# Notebook: a minibinder against *Mycoplasmopsis felifaucium* thioredoxin

The surface to be covered on this target is a mostly greasy patch with charged edges. One target helix supplies isoleucines flanked by lysine and arginine, a neighboring loop supplies a phenylalanine, a tyrosine and a proline, and a second helix adds an acidic residue and another isoleucine. The target is thioredoxin from *Mycoplasmopsis felifaucium*, a member of a family of small redox proteins, and the chain studied may be one domain of it. The binder is an 86-residue minibinder.

All structures and binding changes below are a model's predictions; none was measured in an experiment.

Target sequence: MKLLPWKDVERFIKHSENNKDVFFVFFTVENNQICKIMKRIMYSVENKYKDRQDILFYEVNAIESGLYMQPGTEYQLLEVPTFCVIQNKKIKYLGHNFYPEEILVDWIDEVCE

Starting binder sequence: QLYKDPSEVKKGESVKLGDVIVSREYRIYKKNNIIELIMTIEKGGVVFEIVMPLDLKKTKFSKDDFKEIKDAGKRYAKQLVEEFAK

This is the structural model for those sequences.
Amino acid sequence: MKLLPWKDVERFIKHSENNKDVFFVFFTVENNQICKIMKRIMYSVENKYKDRQDILFYEVNAIESGLYMQPGTEYQLLEVPTFCVIQNKKIKYLGHNFYPEEILVDWIDEVCE
Amino acid sequence: QLYKDPSEVKKGESVKLGDVIVSREYRIYKKNNIIELIMTIEKGGVVFEIVMPLDLKKTKFSKDDFKEIKDAGKRYAKQLVEEFAK
């Protein structure tokens, strides 16, 4: 999973030419036990979609994003890690802390249906 | 503050591995079609709490008899105890 600056990921989402493209954004901080656990799960999720060019996975440092601990933002980054499934510039699914692979896969598959 | 006054609260059996204990609580919010799965991880005197809201309208779980969600919660607790015991 590519770790990129938030401004680059945000630009990719906003300027996507295909409104069916799915962006999975994984917000993390360094030296966090739950983030470490979820990184392993996220590699497995990403690998399941490795042949899909229309499903894009990005990791973003939550502190670098400027969204961390800022109430009232749509990403709700008061907790880490945070998982976002975005399609057509809209957040379709949002979750925090821990979600098992089966639920994350269901989120992506639901959006692609 | 997510939801007020659950309609029902249920507990699952704890899962243990080494010095790690994961316990489960399910808070059922019938008016919102939400079940909160709350998992408490204890390791070496430190406590972690994970809250996983499950929107029944957006999940593949059956909502009629709770069994499917209870079975899933047990799998998640086992996964967590194994990850924290590493």

In the starting model, binder strand residues I50 and M52 lay against target F98, Y99 and P100, and the backbone of binder P53 hydrogen-bonded to target Y99. The binder's helix did much of the remaining work. Y76 met target P100, E102 and I103, Q79 and L80 touched F98, and E83 and F84 reached target helix residues Q33, I34, I37 and R40.

## 1. E68F + Y76F + Q79E

The first design changed three positions on the binder's helix: E68F + Y76F + Q79E. The predicted effect was strongly positive, and all three substitutions were carried into the parent sequence.

E68 had made no steady contact, whereas F68 lay against target P100 and E102. Y76 had touched P100, E102 and I103 and hydrogen-bonded to E102; F76 instead met M38, I41, F98, Y99 and P100. Q79 had rested on F98, while E79 contacted I37 and formed a salt bridge with R40. The whole binder also shifted, so the gain cannot be assigned to one substitution. Added nonpolar contact and a new charge pair probably both helped.

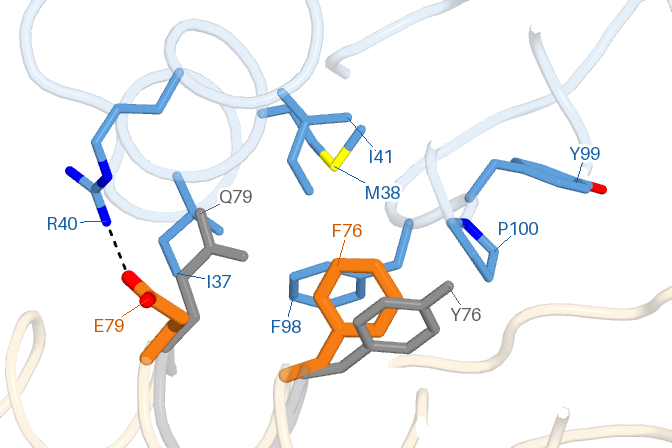
Close-up of Y76F and Q79E, with the old binder laid onto the new pose: old side chains gray, new ones orange, and target residues, including I37, R40, F98 and Y99, blue. Throughout, dashed lines are the polar contacts of just the one model drawn; some don't hold up in repeat predictions, and the text doesn't count them.

## 2. L80Q

The next design made a single substitution on the helix, L80Q. Predicted affinity was far lower, and the parent sequence stayed as it was.

In the parent, L80 sat against target I37 and F98, two nonpolar side chains. With Q80 the model did not settle on a dependable placement, so no replacement contacts can be described. Since nothing else changed, the predicted loss belongs to this substitution. A likely reason is that glutamine's polar side chain is a poor match for a nonpolar pocket.

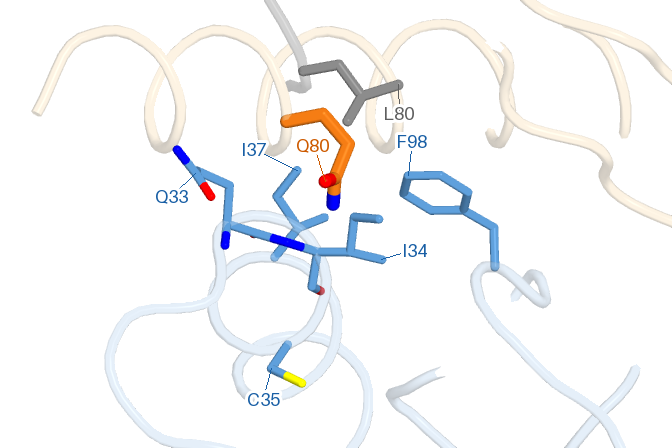
Close-up of L80Q, with the variant laid onto the earlier design's pose, near target residues I37 and F98.

## 3. I50E + V51L + F76R

Two strand positions and one helix position changed here: I50E + V51L + F76R. The predicted effect was strongly negative, and none of the three was kept.

I50 had touched target I34, N97 and F98, the backbone of V51 had hydrogen-bonded to N97, and F76 had covered M38, I41, F98, Y99 and P100. The variant's placement was too uncertain for its new contacts to be read. Putting charged side chains at 50 and 76, where the parent met mainly nonpolar residues, plausibly hurt, though the trial cannot separate the three changes.

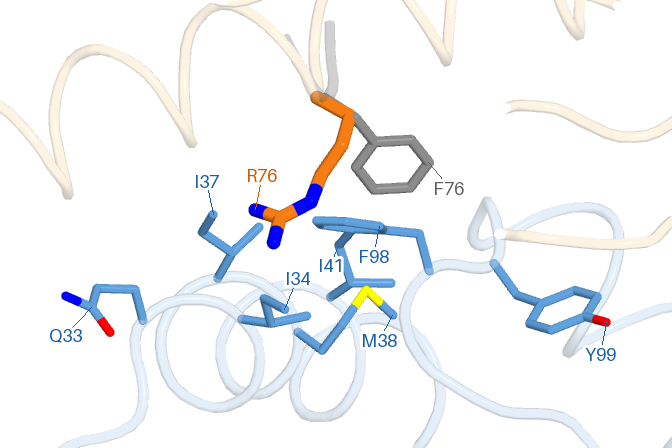
Close-up of F76R, with the variant laid onto the earlier design's pose, near target residues I37, M38, I41 and F98.

## 4. F68E + E79W + F84N

This design altered three helix positions, F68E + E79W + F84N. Predicted affinity fell far below that of the parent sequence, which was retained.

The parent's F68 lay on target P100 and E102, E79 touched I37 and paired with R40, and F84 rested on Q33. No trustworthy arrangement emerged for the new side chains. One plausible cost is charge: E68 would bring a negative side chain back to where the parent met E102, itself negative. The shares of the other two substitutions remain unknown.

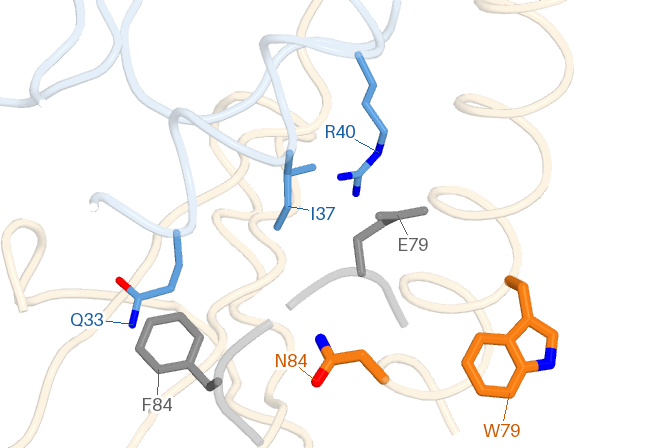
Close-up of E79W and F84N, with the variant laid onto the earlier design's pose, near target residues Q33, I37 and R40.

## 5. F76M + E79K + F84S

The same face of the helix was changed again, this time with F76M + E79K + F84S. The predicted effect was strongly negative, so the parent sequence did not change.

F76 had spanned target M38, I41, F98, Y99 and P100; E79 had held its salt bridge with R40; F84 had touched Q33. The model gave no reliable view of what replaced these contacts. Lysine at 79 carries the same positive charge as target R40, which probably counted against the design, but the three effects cannot be pulled apart.

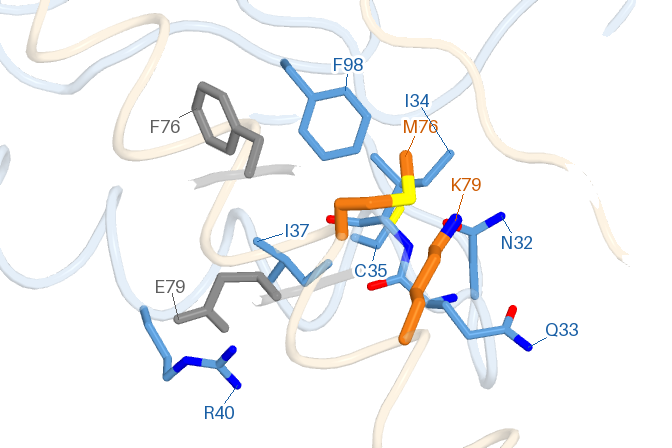
Close-up of F76M and E79K, with the variant laid onto the earlier design's pose, near target residues I37, R40 and F98.

## 6. P53A + L54A + F76R

Two neighboring strand residues and one helix residue were substituted: P53A + L54A + F76R. Predicted affinity was far lower, and all three were dropped.

In the parent, the backbone of P53 hydrogen-bonded to target Y99, L54 lay against I103, and F76 covered the patch from M38 to P100. The variant's position on the target could not be modelled with confidence. Arginine's charge is an unlikely fit for the nonpolar surroundings of F76, although the smaller side chain at 54 may also have cost contact.

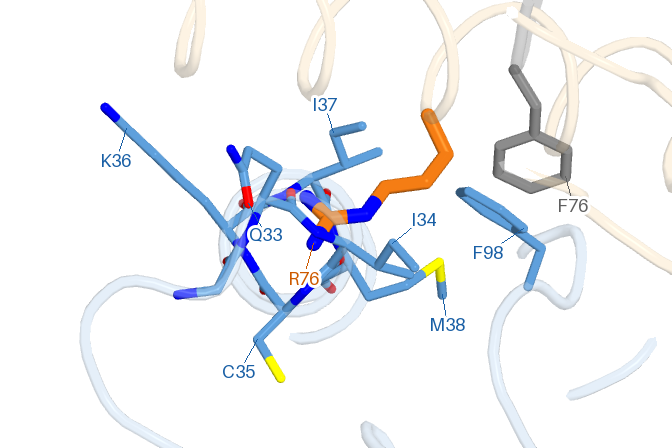
Close-up of F76R, with the variant laid onto the earlier design's pose, near target residues I37, M38 and F98.

## 7. F76L + E79G + K86F

Two helix positions and the binder's final residue changed in F76L + E79G + K86F. The predicted effect was strongly negative. The parent sequence was kept.

F76 had made its broad contact with target M38, I41, F98, Y99 and P100, and E79 had touched I37 and paired with R40. K86 had sat near target K36, a like charge, so replacing it might have been expected to ease repulsion. Any such benefit did not rescue the design, whose placement was unreliable. Glycine has no side chain with which to keep the R40 salt bridge, a probable part of the loss.

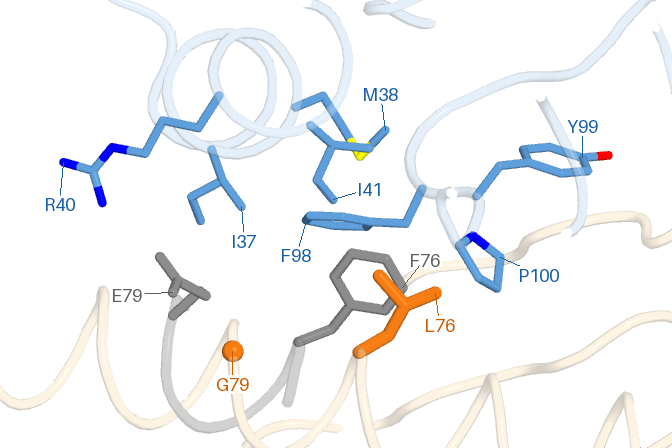
Close-up of F76L and E79G, near target residues I37, R40, F98 and Y99.

## 8. A72F

A single helix substitution followed, A72F. Predicted affinity was far higher, and F72 became part of the parent sequence.

A72 had touched only target P100. F72 reached F98, Y99 and P100, while binder L37 gained contact with F98 and M52 with P100. There were losses too: binder K60 no longer met D106, and F76 let go of I41 and Y99. Because this was the only change, the predicted gain is its own. The larger aromatic side chain probably fills the F98-Y99-P100 surface better than alanine's small one.

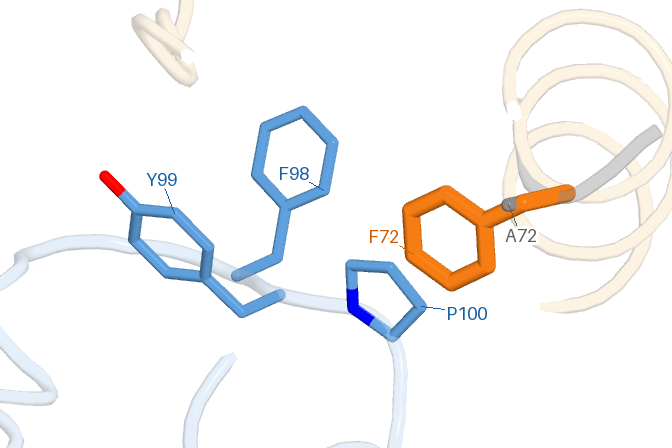
Close-up of A72F, near target residues F98, Y99 and P100.

## 9. V51P + F68M + F76Y

One strand position and two helix positions changed: V51P + F68M + F76Y. The predicted effect was strongly negative, leaving the parent sequence in place.

The backbone hydrogen bond from V51 to target N97 was gone, and P51 made only slight contact there. M68 kept P100 and E102 and added I103. Y76 still met I37 and F98 but lost M38. The missing backbone bond is a likely contributor, yet the altered contact at 76 may matter as well, and this combination does not separate them.

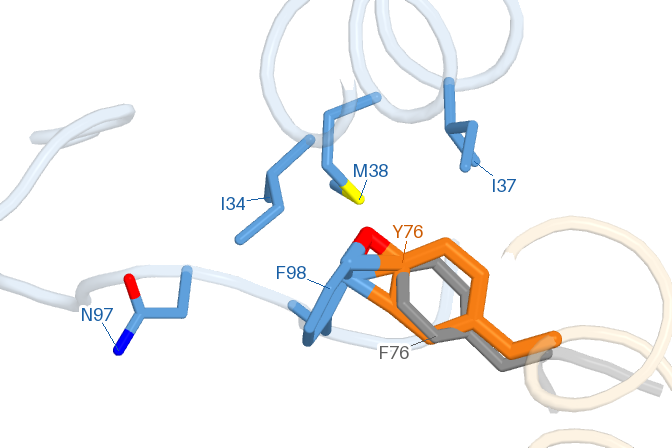
Close-up of F76Y, near target residues I37, M38 and F98.

## 10. F76Y + E83Q + F84I

This design placed three substitutions on the helix, F76Y + E83Q + F84I. Predicted affinity was far lower, and none was carried forward.

The parent's F76 touched target I37, M38 and F98. E83 lay along Q33, K36 and I37 with a salt bridge to K36, and F84 met Q33 and I34. The model could not place the altered binder dependably. Glutamine is neutral and cannot maintain the charge pair with K36, which may explain part of the result; the rest is unresolved.

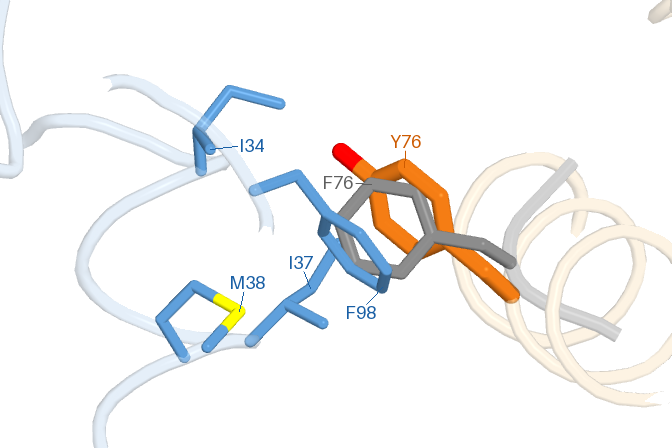
Close-up of F76Y, near target residues I34, I37, M38 and F98.

## 11. P53I + F68L + F84R

A strand residue and two helix residues were changed in P53I + F68L + F84R. The predicted effect was strongly negative, and the parent sequence stood.

I53 lost the backbone hydrogen bond to target Y99 and kept only marginal contact. L68 still lay against P100 and E102. R84 touched and hydrogen-bonded to Q33 but gave up I34, although F76 gained contact with that isoleucine. A charged side chain is probably a weaker partner than phenylalanine for I34, but the backbone loss at 53 came in the same design.

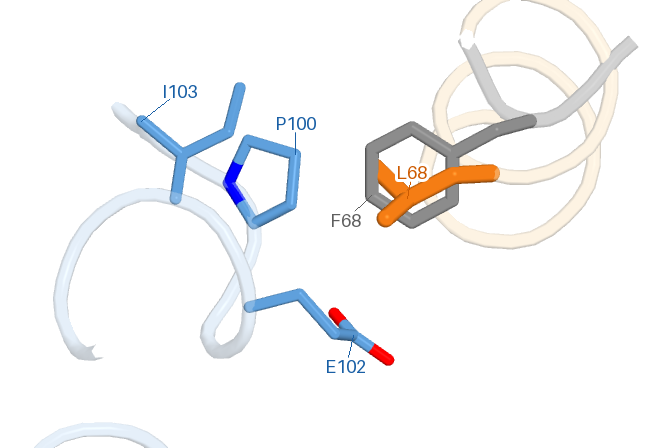
Close-up of F68L, near target residues P100, E102 and I103.

## 12. F68E + F72A + F76W

Three helix phenylalanines were replaced together: F68E + F72A + F76W. Predicted affinity dropped far below the parent's, and the substitutions were set aside.

E68 and A72 made no steady contact, whereas F68 had met target P100 and E102, and F72 had met F98, Y99 and P100. The binder shifted. W76 left I37, M38 and F98 for P100, E102 and I103, with a hydrogen bond to E102. Binder R75 and E83 gained salt bridges with E102 and R40, but I50 lost I34 and N97. The new polar links probably did not repay the lost nonpolar contact.

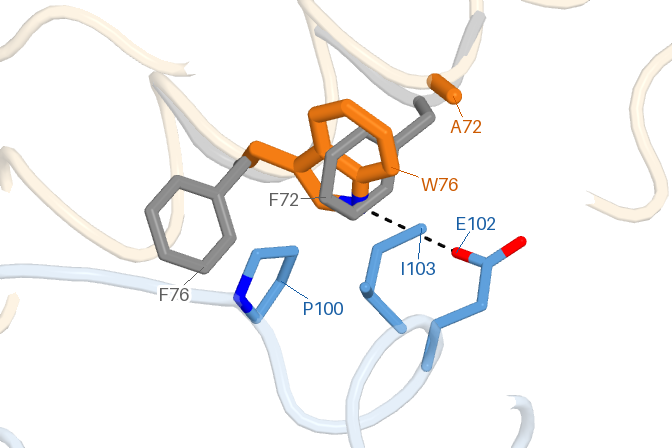
Close-up of F76W and F72A, with the old binder laid onto the new pose, near target residues P100, E102 and I103.

## 13. V51A + K58L + F72I

The next combination covered strand, loop and helix: V51A + K58L + F72I. The predicted effect was strongly negative, so the parent sequence was unchanged.

A51 preserved the backbone hydrogen bond to target N97. L58 lost K58's contact and salt bridge with E110, and I72 touched only P100 where F72 had also met F98 and Y99. F76 regained I41 and Y99, and R75 paired with E102, but L54 lost I103. Isoleucine's smaller, nonaromatic side chain probably covers the loop less well, though the lost charge pair at 58 is confounded with it.

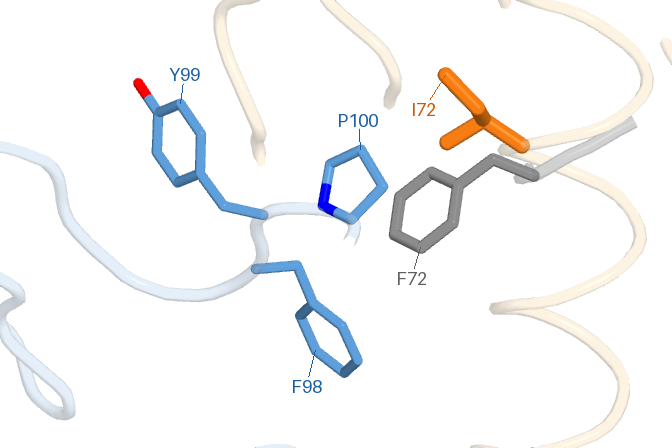
Close-up of F72I, near target residues F98, Y99 and P100.

## 14. L37G + P53K + D65R

This design changed two strand positions and one helix position, L37G + P53K + D65R. Predicted affinity was higher, a plain gain, and all three substitutions entered the parent sequence.

G37 nearly lost the contact L37 had made with target F98. K53 kept the backbone hydrogen bond to Y99, and position 65 made no steady contact before or after. Elsewhere, binder K57 gained Y93 and F72 gained I41, while M52 lost P100. These modest rearrangements do not clearly explain the improvement, and no single substitution can be credited.

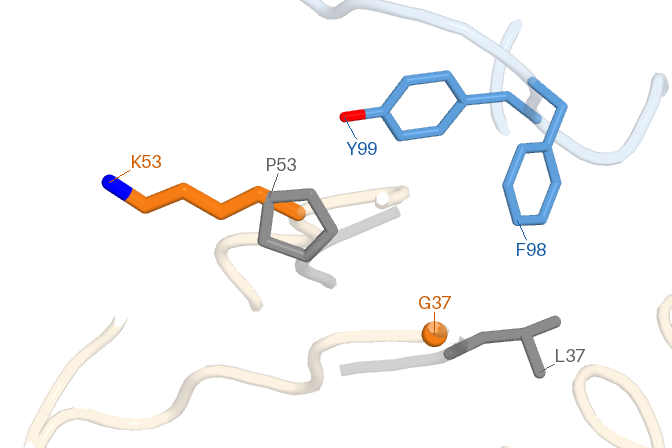
Close-up of P53K and L37G, near target residues F98 and Y99.

## 15. E83L

Only one helix residue changed here, E83L. The predicted effect was strongly negative, and E83 remained in the parent sequence.

L83 still touched target Q33, K36 and I37, the same three residues as E83, but the salt bridge with K36 disappeared. Binder F84 also lost contact with I34. With no other substitution present, the predicted loss can be assigned to this one. Leucine carries no charge to pair with K36, the likeliest reason that keeping the same neighbors was not enough.

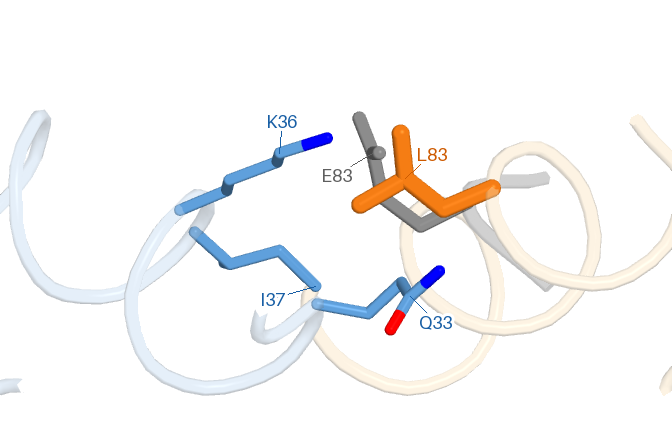
Close-up of E83L, near target residues Q33, K36 and I37.

## 16. V51K + K70E + F72Y

One strand and two helix substitutions were combined as V51K + K70E + F72Y. Predicted affinity was lower, plainly rather than drastically, and the parent sequence was kept.

K51 retained the backbone hydrogen bond to target N97, and position 70 made no steady contact either way. Y72 still met F98, Y99 and P100 and its side chain gained a hydrogen bond to the backbone of Y99, but it lost I41. Binder K58 gained Y93 as K57 lost it, K60 paired with E113, and F61 reached I103. The contacts do not account for the decline.

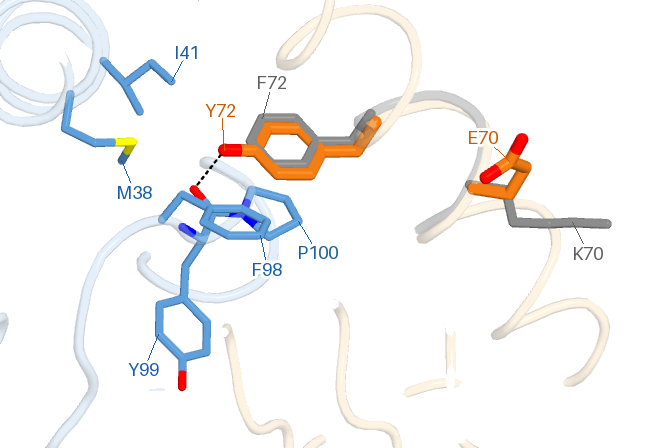
Close-up of F72Y and K70E, near target residues I41, F98, Y99 and P100.

## 17. I50V + L54Y + E83Q

Two strand residues and one helix residue changed in I50V + L54Y + E83Q. The predicted effect was strongly negative, and the parent sequence did not move.

V50 kept target N97 and F98 but lost I34. Y54 exchanged I103 for Y99 and P100, with a side-chain hydrogen bond to the backbone of F98. Q83 kept Q33 and I37 but lost both contact and salt bridge with K36. M52 also lost Y99, and F84 lost I34. Losing the charge pair at 83 probably contributed, although the strand changes cannot be excluded.

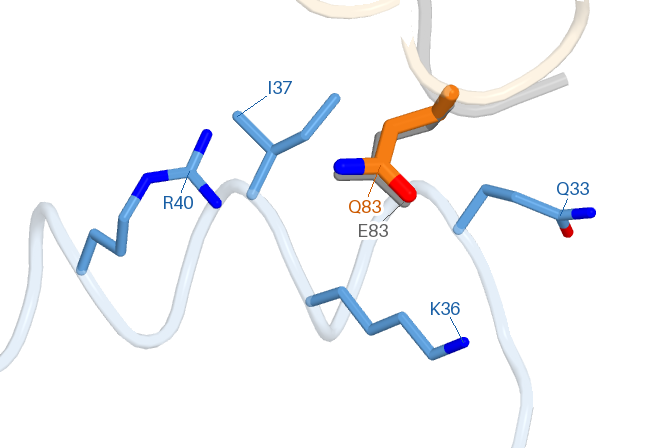
Close-up of E83Q, near target residues Q33, K36, I37 and R40.

## 18. F72Y + E79R + E83D

This design made three helix substitutions, F72Y + E79R + E83D. Predicted affinity was far lower, and none was retained.

In the parent, F72 covered target I41, F98, Y99 and P100, E79 paired with R40, and E83 paired with K36. The altered binder had no dependable modelled position, so the fate of each contact is unknown. Arginine at 79 would set a positive charge where the parent met the positive R40, a probable source of trouble. Whether the shorter acid at 83 could still serve K36 was not resolved.

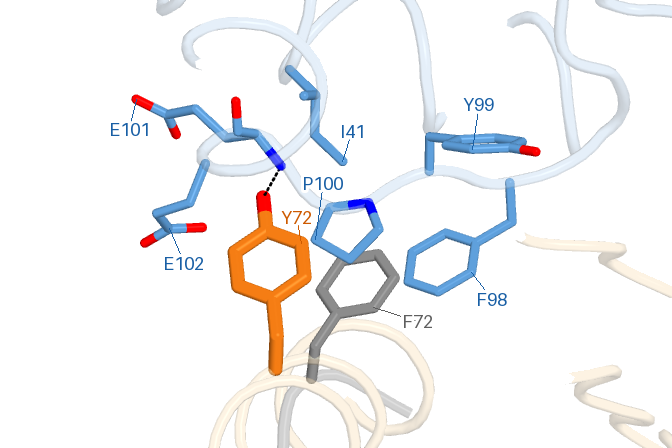
Close-up of F72Y, near target residues I41, F98, Y99 and P100.

## The final design

The best design overall was the one from trial 14, carrying E68F, Y76F, Q79E, A72F, L37G, P53K and D65R. Its predicted affinity was far higher than the starting design's, and its interface was modelled with confidence.

Final binder sequence: QLYKDPSEVKKGESVKLGDVIVSREYRIYKKNNIIEGIMTIEKGGVVFEIVMKLDLKKTKFSKDRFKFIKDFGKRFAKELVEEFAK

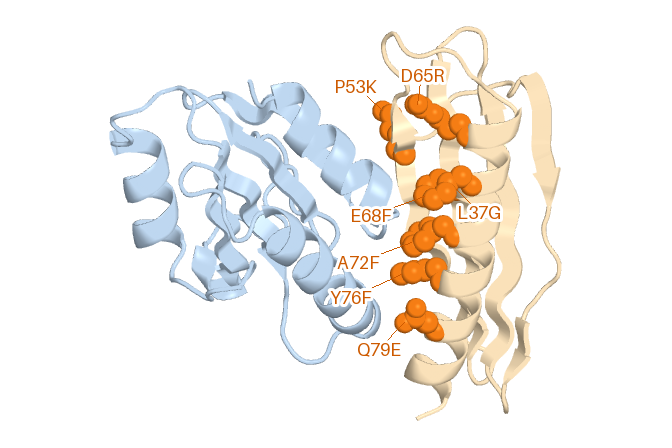
The whole final complex, with the target pale blue, the binder pale orange, and side chains that differ from the start shown as orange spheres.

## What this target wants from a binder

The predictions favor a helix with a nonpolar face and acidic residues at its charged edge. The clearest evidence comes from the single substitutions: a large aromatic at 72 against target F98, Y99 and P100, leucine at 80 against I37, and glutamate at 83 to pair with K36. Even tyrosine at 72 appeared only in designs that lost ground, though always with other changes.

Phenylalanine at 68 and 76 and glutamate at 79 arrived together in an improved design, and every later replacement at those positions fell in a worse one. That supports nonpolar contact at 68 and 76 and a negative charge facing R40, without proving each separately. Phenylalanine at 84 has similar, indirect support.

On the strand, the predictions favor a nonpolar residue at 50 and intact backbone hydrogen bonds from 51 and 53 to N97 and Y99. Position 53 tolerated lysine within an improved design, so its side chain seems less restricted than its backbone contact. Leucine at 54, against I103, is best left alone until it is tested singly.

The things to avoid are polar or charged side chains against the I37 and F98 surface, positive charge facing R40, and loss of the acid facing K36. Matching the old contacts is not sufficient: E83L kept its neighbors and still fared far worse in the model.